# Reading a nanobody's interface with Ycf34

Target, the bacterial iron-sulfur protein Ycf34: MCICVDCRWVDRCQAYHAVERQHGVDHLSDVPDFEPRSPRIHVSVMDLPGGGAGIEWDVRACSSFTPDPGRWGRLRPGQAVPD

Starting nanobody: DVQLVESGGGLVQAGGSLRLSCAASGFTIGEYPMYWGRQAPGKGREWVSGIIMPPRYMAYASSVKGRFTISRDNAKNTLYLQMNNLKPEDTALYYCVKEEHPYGKDSKGKEYDIYWGQGTQVTVSS

Folding the sequences together gives this model.
């Protein structure tokens, strides 16, 4: 679960934009202009059907995290917050 | 055709160093997230390091942070892993790993399809 959904920067953050891409989630912005200082990622390696391996990651801590609880939901009313 | 060819593995004593190389062809490495993964005998694959966000965010597994350094040379289309202060638990087959889609491209659905090379063996003796 990515902490960025409750961050003031979520719709401008280059790290969250990369999380959206990696997770196949629609971008909040096509042109993120905020570079976070020290996003800390968590990486999972998982087996795929057919014998390959996949990689999934999200941000679990970040030095630039600025709390704005519920910000993602306010930007996309009526939509479920992405995991 | 995408190809990833790892090299630079070998036998080294604990405390030693190795530099792994991954020669890439069929794509431009500077446009894609690139990783190193490894698989120790009898274990599942694990992620070791990556260059995962534009322009150059490098991330490391906790077990190697401070000892390993990922880098790339876009002119040579080559990814590197400098491994210092090697330990017996670093013994593994090391893989170069490419994500399917380049930086900045939208993805439809989850991105599980990634390309693993054939691997280069690193053996660290005590």
């Amino acid at each position: 679960m990515c902490i960025c959904v409750d961050c003031r920067w979520v719709d401008r953050c280059q790290a969250y934009h990369a999380v959206e891409r990696q997770h196949g989630v629609d971008h909040l912005s096509d042109v993120p202009d905020f570079e976070p200082r020290s996003p800390r990622i968590h990486v999972s390696v998982m087996d795929l059907p057919g014998g390959g391996a996949g990689i999934e990651w999200d941000v679990r801590a970040c030095s630039s995290f600025t709390p704005d609880p519920g910000r993602w939901g306010r930007l996309r009313p009526g939509q479920a917050v992405p995991d | 055709d995408v190809q990833l060819v790892e090299s630079g593995g070998g036998l080294v004593q604990a405390g030693g160093s190795l530099r792994l190389s991954c020669a890439a062809s069929g794509f431009t490495i500077g446009e894609y997230p690139m990783y190193w993964g490894r698989q120790a005998p009898g274990k599942g694959r694990e992620w070791v390091s990556g260059i995962i966000m534009p322009p150059r965010y490098m991330a490391y597994a906790s077990s190697v942070k401070g000892r390993f350094t990922i880098s790339r040379d876009n002119a040579k289309n080559t990814l590197y892993l400098q491994m210092n202060n090697l330990k017996p638990e670093d013994t593994a087959l090391y893989y170069c790993v490419k994500e399917e889609h380049p930086y900045g491209k939208d993805s439809k659905g989850k991105e599980y399809d990634i390309y693993w090379g054939q691997g280069t063996q690193v053996t660290v003796s005590s």

The target site combines a helical stretch carrying R21, Q22 and H23, the loop after it, and a largely hydrophobic strand surface including I41, I55 and W57. The binder meets it with its variable loops (CDR1, CDR2 and CDR3) and framework residues W47 and W116. Numbering runs sequentially along each chain, without an antibody scheme.

Every structure and binding outcome here is computed rather than measured. Each trial mutates the best design so far, called the reference.

## Around the target's helix and strands

Trial 1. Should we prioritize a binder with M to L at position 53, K to G at position 105 and I to V at position 114?

Prediction: Yes, binding rises, and all three mutations carry forward. Binder L53 keeps target A15 but leaves A18 and W57, while binder V114 still meets target G54 and I55. Binder S107, E111 and Y112 gain contacts with target G24, H23 and Q22 respectively. Glycine may help CDR3 settle, but no mutation is isolated.

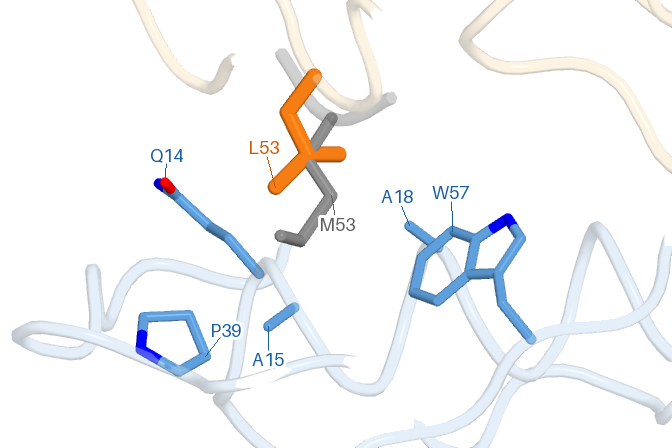
M to L at position 53 (old side chain gray, new orange), with target Q14, A15, A18, P39 and W57 in blue. Each close-up shows one of several predicted models, with close polar atoms joined by dashes; the description keeps to bonds found in a majority of the models.

Trial 2. Which way does affinity move with Y to V at position 57 and V to I at position 114?

Prediction: Downward, and no reliable binding arrangement emerges. Binder Y57 had hydrogen-bonded to the target's P39 backbone and rested against P39 and I41. Since the starting binder accommodates I114, the short valine at 57 seems the likelier culprit.

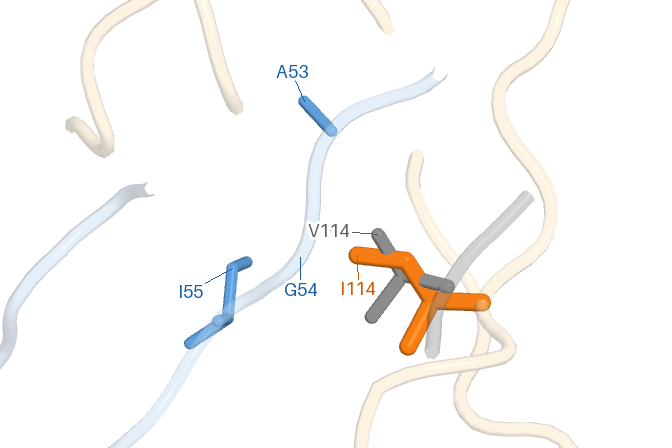
V to I at position 114, with target A53, G54 and I55.

Trial 3. Does a variant with P to D at position 33 and Y to H at position 103 bind worse than the reference?

Prediction: No, it binds better and becomes the reference. Where proline only grazed target R21, binder D33 forms a salt bridge, while binder E99 loses its own bridge to that arginine. Binder position 103 remains peripheral, so a better-placed negative charge is a plausible explanation.

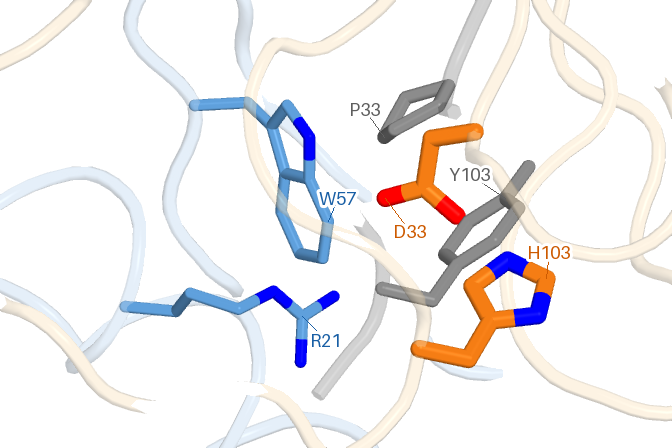
P to D at position 33 and Y to H at position 103, with target R21 and W57.

Trial 4. Is P to I at position 55 with H to V at position 103 helpful, harmful or neutral?

Prediction: About neutral, so the reference stays. Glancing contacts become packing: binder I55 against target Q14, E35 and P36, and binder V103 against target R21. Losses at binder Y35, I52 and L53 may offset these gains.

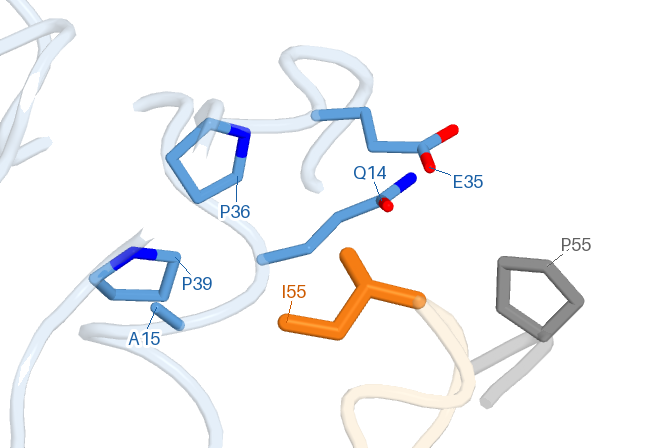
P to I at position 55, with the old binder overlaid on the new pose, beside target Q14, A15, E35, P36 and P39.

## CDR3 and its neighboring loops

Trial 5. Should we prioritize V to K at position 97 with Y to H at position 112?

Prediction: No, binding falls sharply. Binder Y112 had spanned helix and strands, hydrogen-bonding to target Q22, H23 and I55. The smaller histidine contacts only target L48. Binder K97 also brings a charge against hydrophobic target I55, so either mutation could be costly.

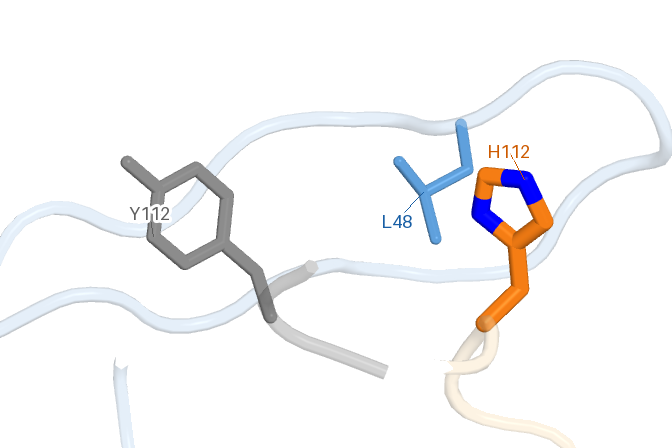
Y to H at position 112, with the old binder overlaid on the new pose, beside target L48.

Trial 6. Where does affinity go with H to R at position 101 and H to Y at position 103?

Prediction: Downward. Both new residues lie against target R21, and binder R101 adds a hydrogen bond to its backbone. However, binder G105 loses its bond to target H27, and binder Y35 stops packing against target W57. The neighboring arginines may also repel each other.

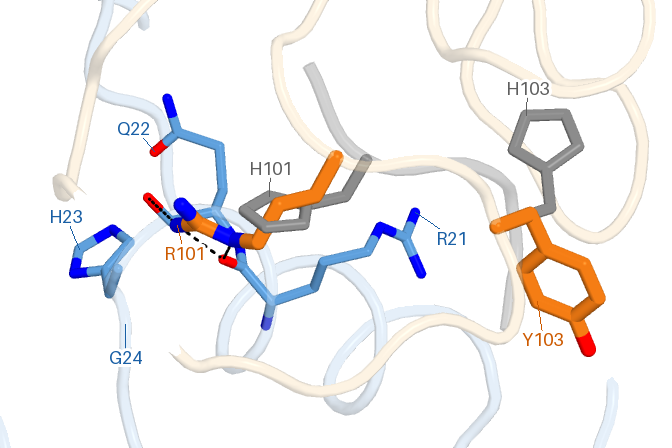
H to R at position 101 and H to Y at position 103, with target R21, Q22, H23 and G24.

Trial 7. Is binding worse with L to K at position 53 and P to L at position 102?

Prediction: Yes, far worse, with no dependable pose. Binder L53 had covered target A15 and W57, a nonpolar patch that probably suits lysine poorly. Replacing binder P102 may also reshape the backbone that had bonded to target R21.

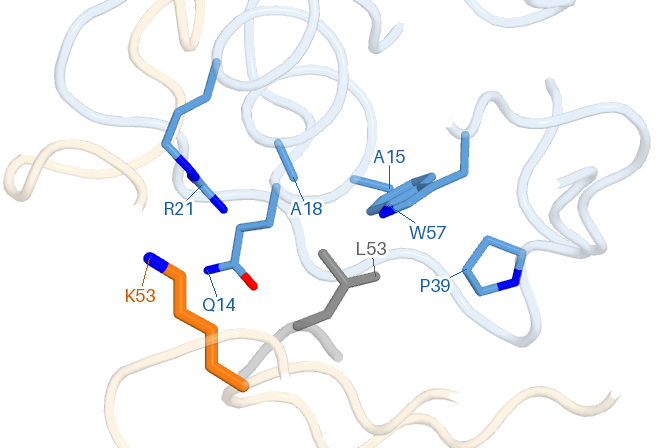
L to K at position 53, overlaid on the earlier pose, with target Q14, A15, A18, R21, P39 and W57.

Trial 8. Does D to Y at position 33 with P to V at position 54 help, hurt or do nothing?

Prediction: It hurts badly. Binder Y33 trades the salt bridge for packing against target A18, R21 and W57, while position 54 stays marginal. Binder H101, G105 and S107 lose contacts too, suggesting that bulk cannot replace charge here.

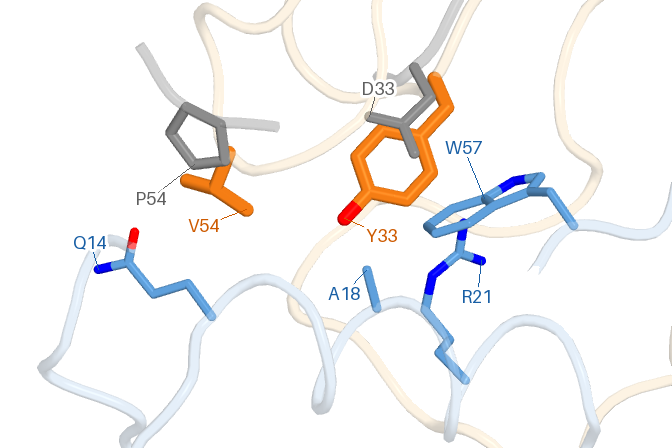
D to Y at position 33 and P to V at position 54, with target Q14, A18, R21 and W57.

Trial 9. Should we prioritize Y to V at position 57, E to R at position 99 and Y to F at position 112?

Prediction: No, binding drops steeply. Binder V57 cannot keep the hydrogen bond to target P39, and binder F112 loses those to target Q22 and H23. Binder R99 bonds to the target's R21 backbone but brings like charges together. Any of these could contribute.

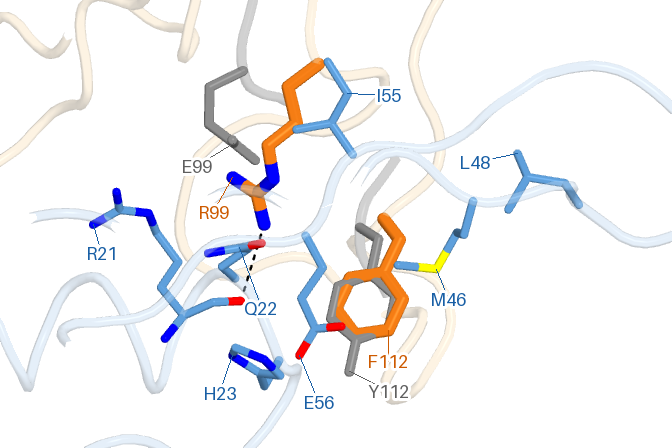
Y to F at position 112 and E to R at position 99, with target R21, Q22, H23, M46, L48, I55 and E56.

Trial 10. Which way does affinity move with I to T at position 52, G to D at position 104 and S to M at position 107?

Prediction: Far downward, and the binder cannot be placed reliably. Binder I52 had rested on target I41 and W57, and binder S107 had bonded to the target's V25 backbone. Threonine offers less hydrophobic surface, methionine lacks a hydroxyl, and aspartate may strain the loop, but their shares are unknown.

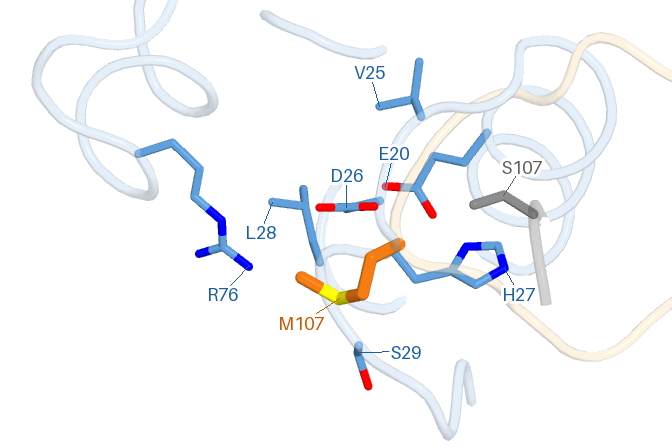
S to M at position 107, overlaid on the earlier pose, with target E20, V25 through S29, and R76.

## The strand surface and its edges

Trial 11. Is binding worse with Y to M at position 57 and E to R at position 100?

Prediction: No, it is better, and both mutations enter the reference. Binder M57 stays against target P39 without tyrosine's hydrogen bond, and position 100 has no persistent contact before or after. Binder K110 newly meets target L48 and bonds to the P49 backbone, so the benefit may be indirect.

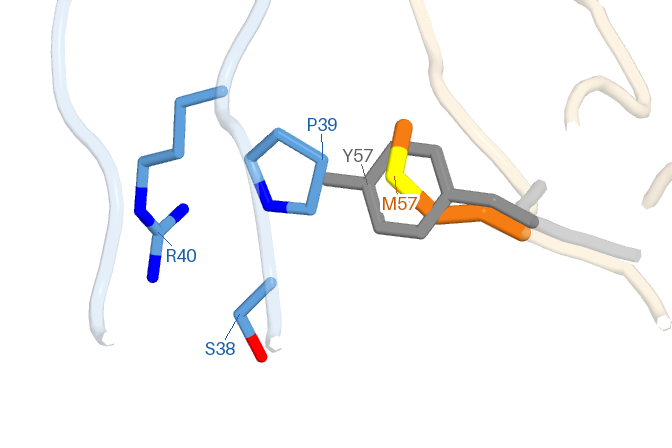
Y to M at position 57, with target S38, P39 and R40.

Trial 12. How should we rate I to L at position 52 with Y to F at position 112?

Prediction: It hurts binding. Binder L52 keeps target W57 but loses I41, and binder K110 lets go of target L48 and P49. Binder F112 retains much of the packing but loses the backbone bond to target Q22. Even conservative mutations apparently disturb this fit.

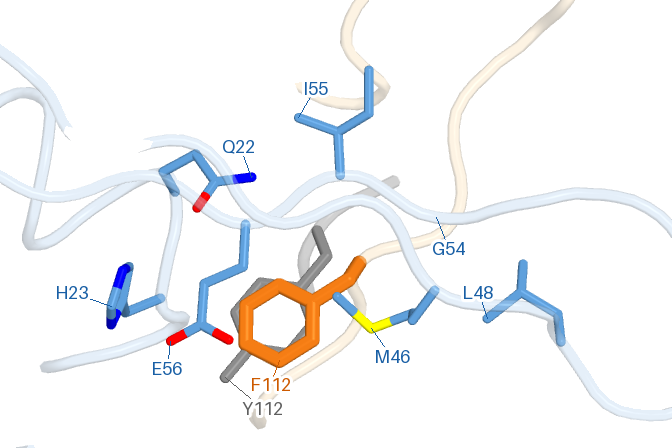
Y to F at position 112, with target Q22, H23, M46, L48, G54, I55 and E56.

Trial 13. Does D to G at position 106 with Y to E at position 112 deserve priority?

Prediction: No, binding falls. Binder D106 had only brushed the target, whereas Y112 had been extensively engaged; neither replacement holds a lasting contact. Losing the aromatic ring is the likelier cause.

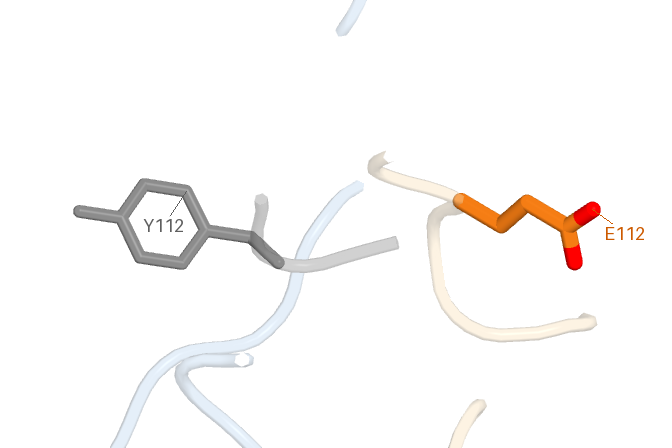
Y to E at position 112, with the old binder overlaid on the new pose and no target residue near enough to draw.

Trial 14. Where does affinity go with Y to M at position 35 and S to V at position 107?

Prediction: Downward. Binder M35 keeps target I55 but loses both packing and hydrogen bonding with target W57. Binder V107 gains contact with target H27 but drops the bond to the V25 backbone. Each mutation removes a hydroxyl, which packing seemingly cannot replace.

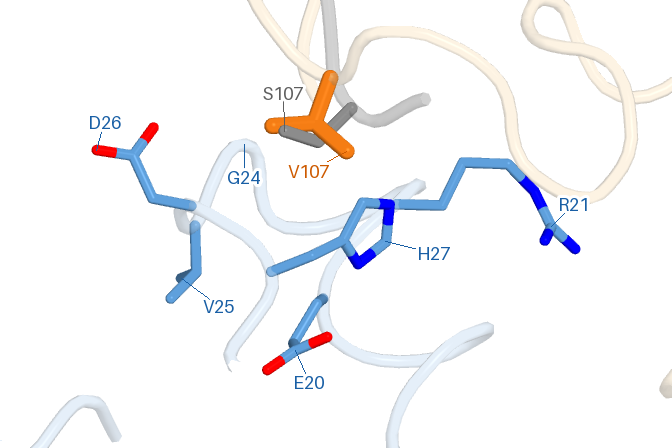
S to V at position 107, with target E20, R21 and G24 through H27.

Trial 15. Is binding worse with Y to D at position 35 and Y to E at position 112?

Prediction: Yes, far worse. Binder D35 merely skims target I55 and W57, binder E112 disengages, and the pose shifts. Carboxylates are probably poor substitutes for rings on this largely nonpolar surface.

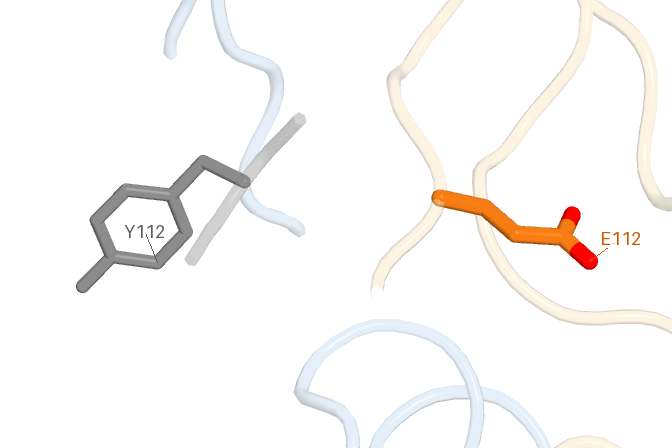
Y to E at position 112, with the old binder overlaid on the new pose and no target residue within drawing range.

## The target's helix and the loop beyond it

Trial 16. Do P to T at position 54, E to N at position 99 and G to E at position 105 help, hurt or do nothing?

Prediction: They hurt greatly. Binder T54 gains packing against target Q14, but binder N99 makes no stable contact and E105 loses glycine's backbone bond to target H27. Binder Y35 and I52 also lose strand contacts, suggesting a wider disturbance.

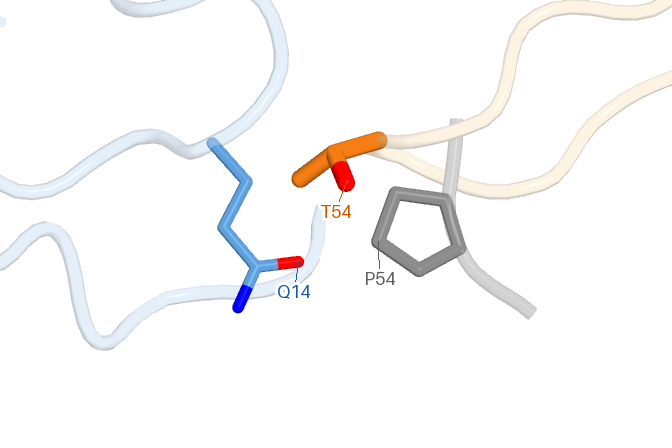
P to T at position 54, with target Q14.

Trial 17. Should we prioritize H to F at position 101 with S to R at position 107?

Prediction: No, binding weakens. Binder F101 still lies against target R21, but binder R107 loses serine's bond to target V25. Contacts from binder Y35, I52 and L53 also go, perhaps because the long arginine fits poorly against the target loop.

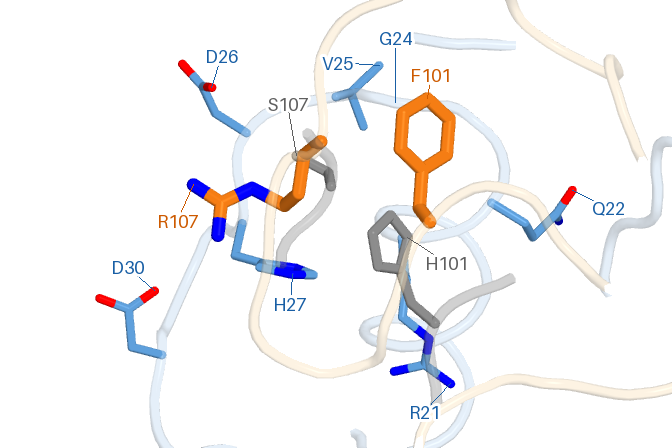
S to R at position 107 and H to F at position 101, with target R21, Q22, G24 through H27, and D30.

Trial 18. Which way does affinity move with Y to R at position 35, G to N at position 104 and S to D at position 107?

Prediction: Steeply downward, leaving no trustworthy pose to inspect. Charges replace the binder's ring against target I55 and W57 and its hydroxyl beside target V25. Either could be responsible, as could the loss of glycine's flexibility.

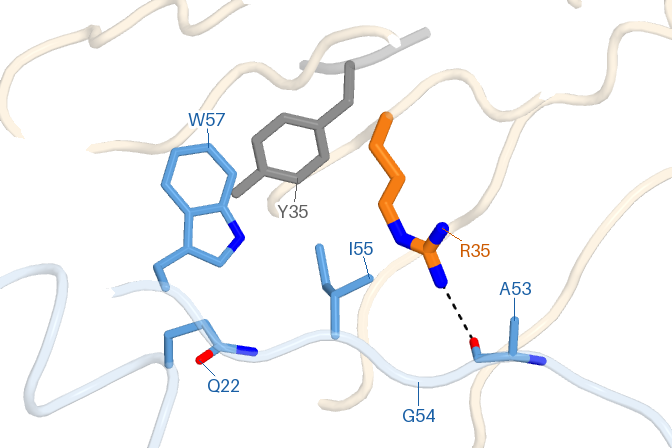
Y to R at position 35, with target Q22, A53, G54, I55 and W57.

## The whole interface

The best design comes from trial 11 and is predicted to bind far better than the start, with a confidently modelled interface. It carries the mutations of trials 1, 3 and 11.

Final nanobody: DVQLVESGGGLVQAGGSLRLSCAASGFTIGEYDMYWGRQAPGKGREWVSGIILPPRMMAYASSVKGRFTISRDNAKNTLYLQMNNLKPEDTALYYCVKERHPHGGDSKGKEYDVYWGQGTQVTVSS

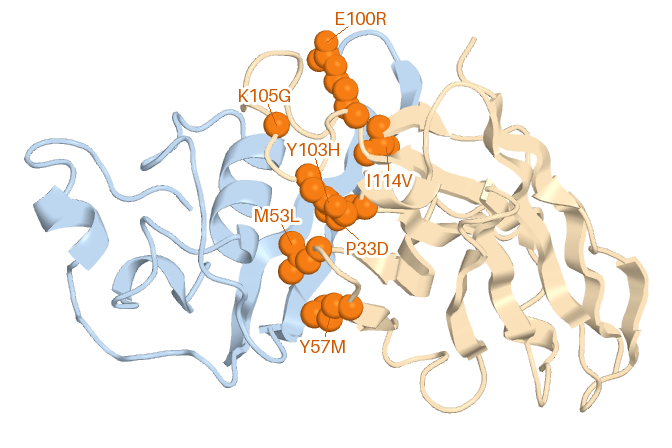
The final complex, with the target pale blue, the binder pale orange and side chains that differ from the start as orange spheres.

What does Ycf34 want from a binder? Because every trial combines mutations, preferences at single positions are inferences. The predictions favor tyrosine at binder position 112, spanning the target's helix and strands, and at 35, against target I55 and W57. Around these they favor hydrophobic binder residues: W47, I52, L53, M57, V114 and W116.

Along the target loop, they favor small binder residues that form hydrogen bonds, G105 through its backbone and S107 through its hydroxyl. Near target R21, they favor binder H101 and D33, although the aspartate's salt bridge is not among the final model's main contacts. Binder K110 and E111 extend the interface to target L48, P49 and H23.

The predictions argue against charges at binder positions 35, 53, 97 and 112, arginine at 99 or 101, larger residues at 105 and 107, and replacing Y112 even with another ring. New contacts seem to bring little when these established ones are lost.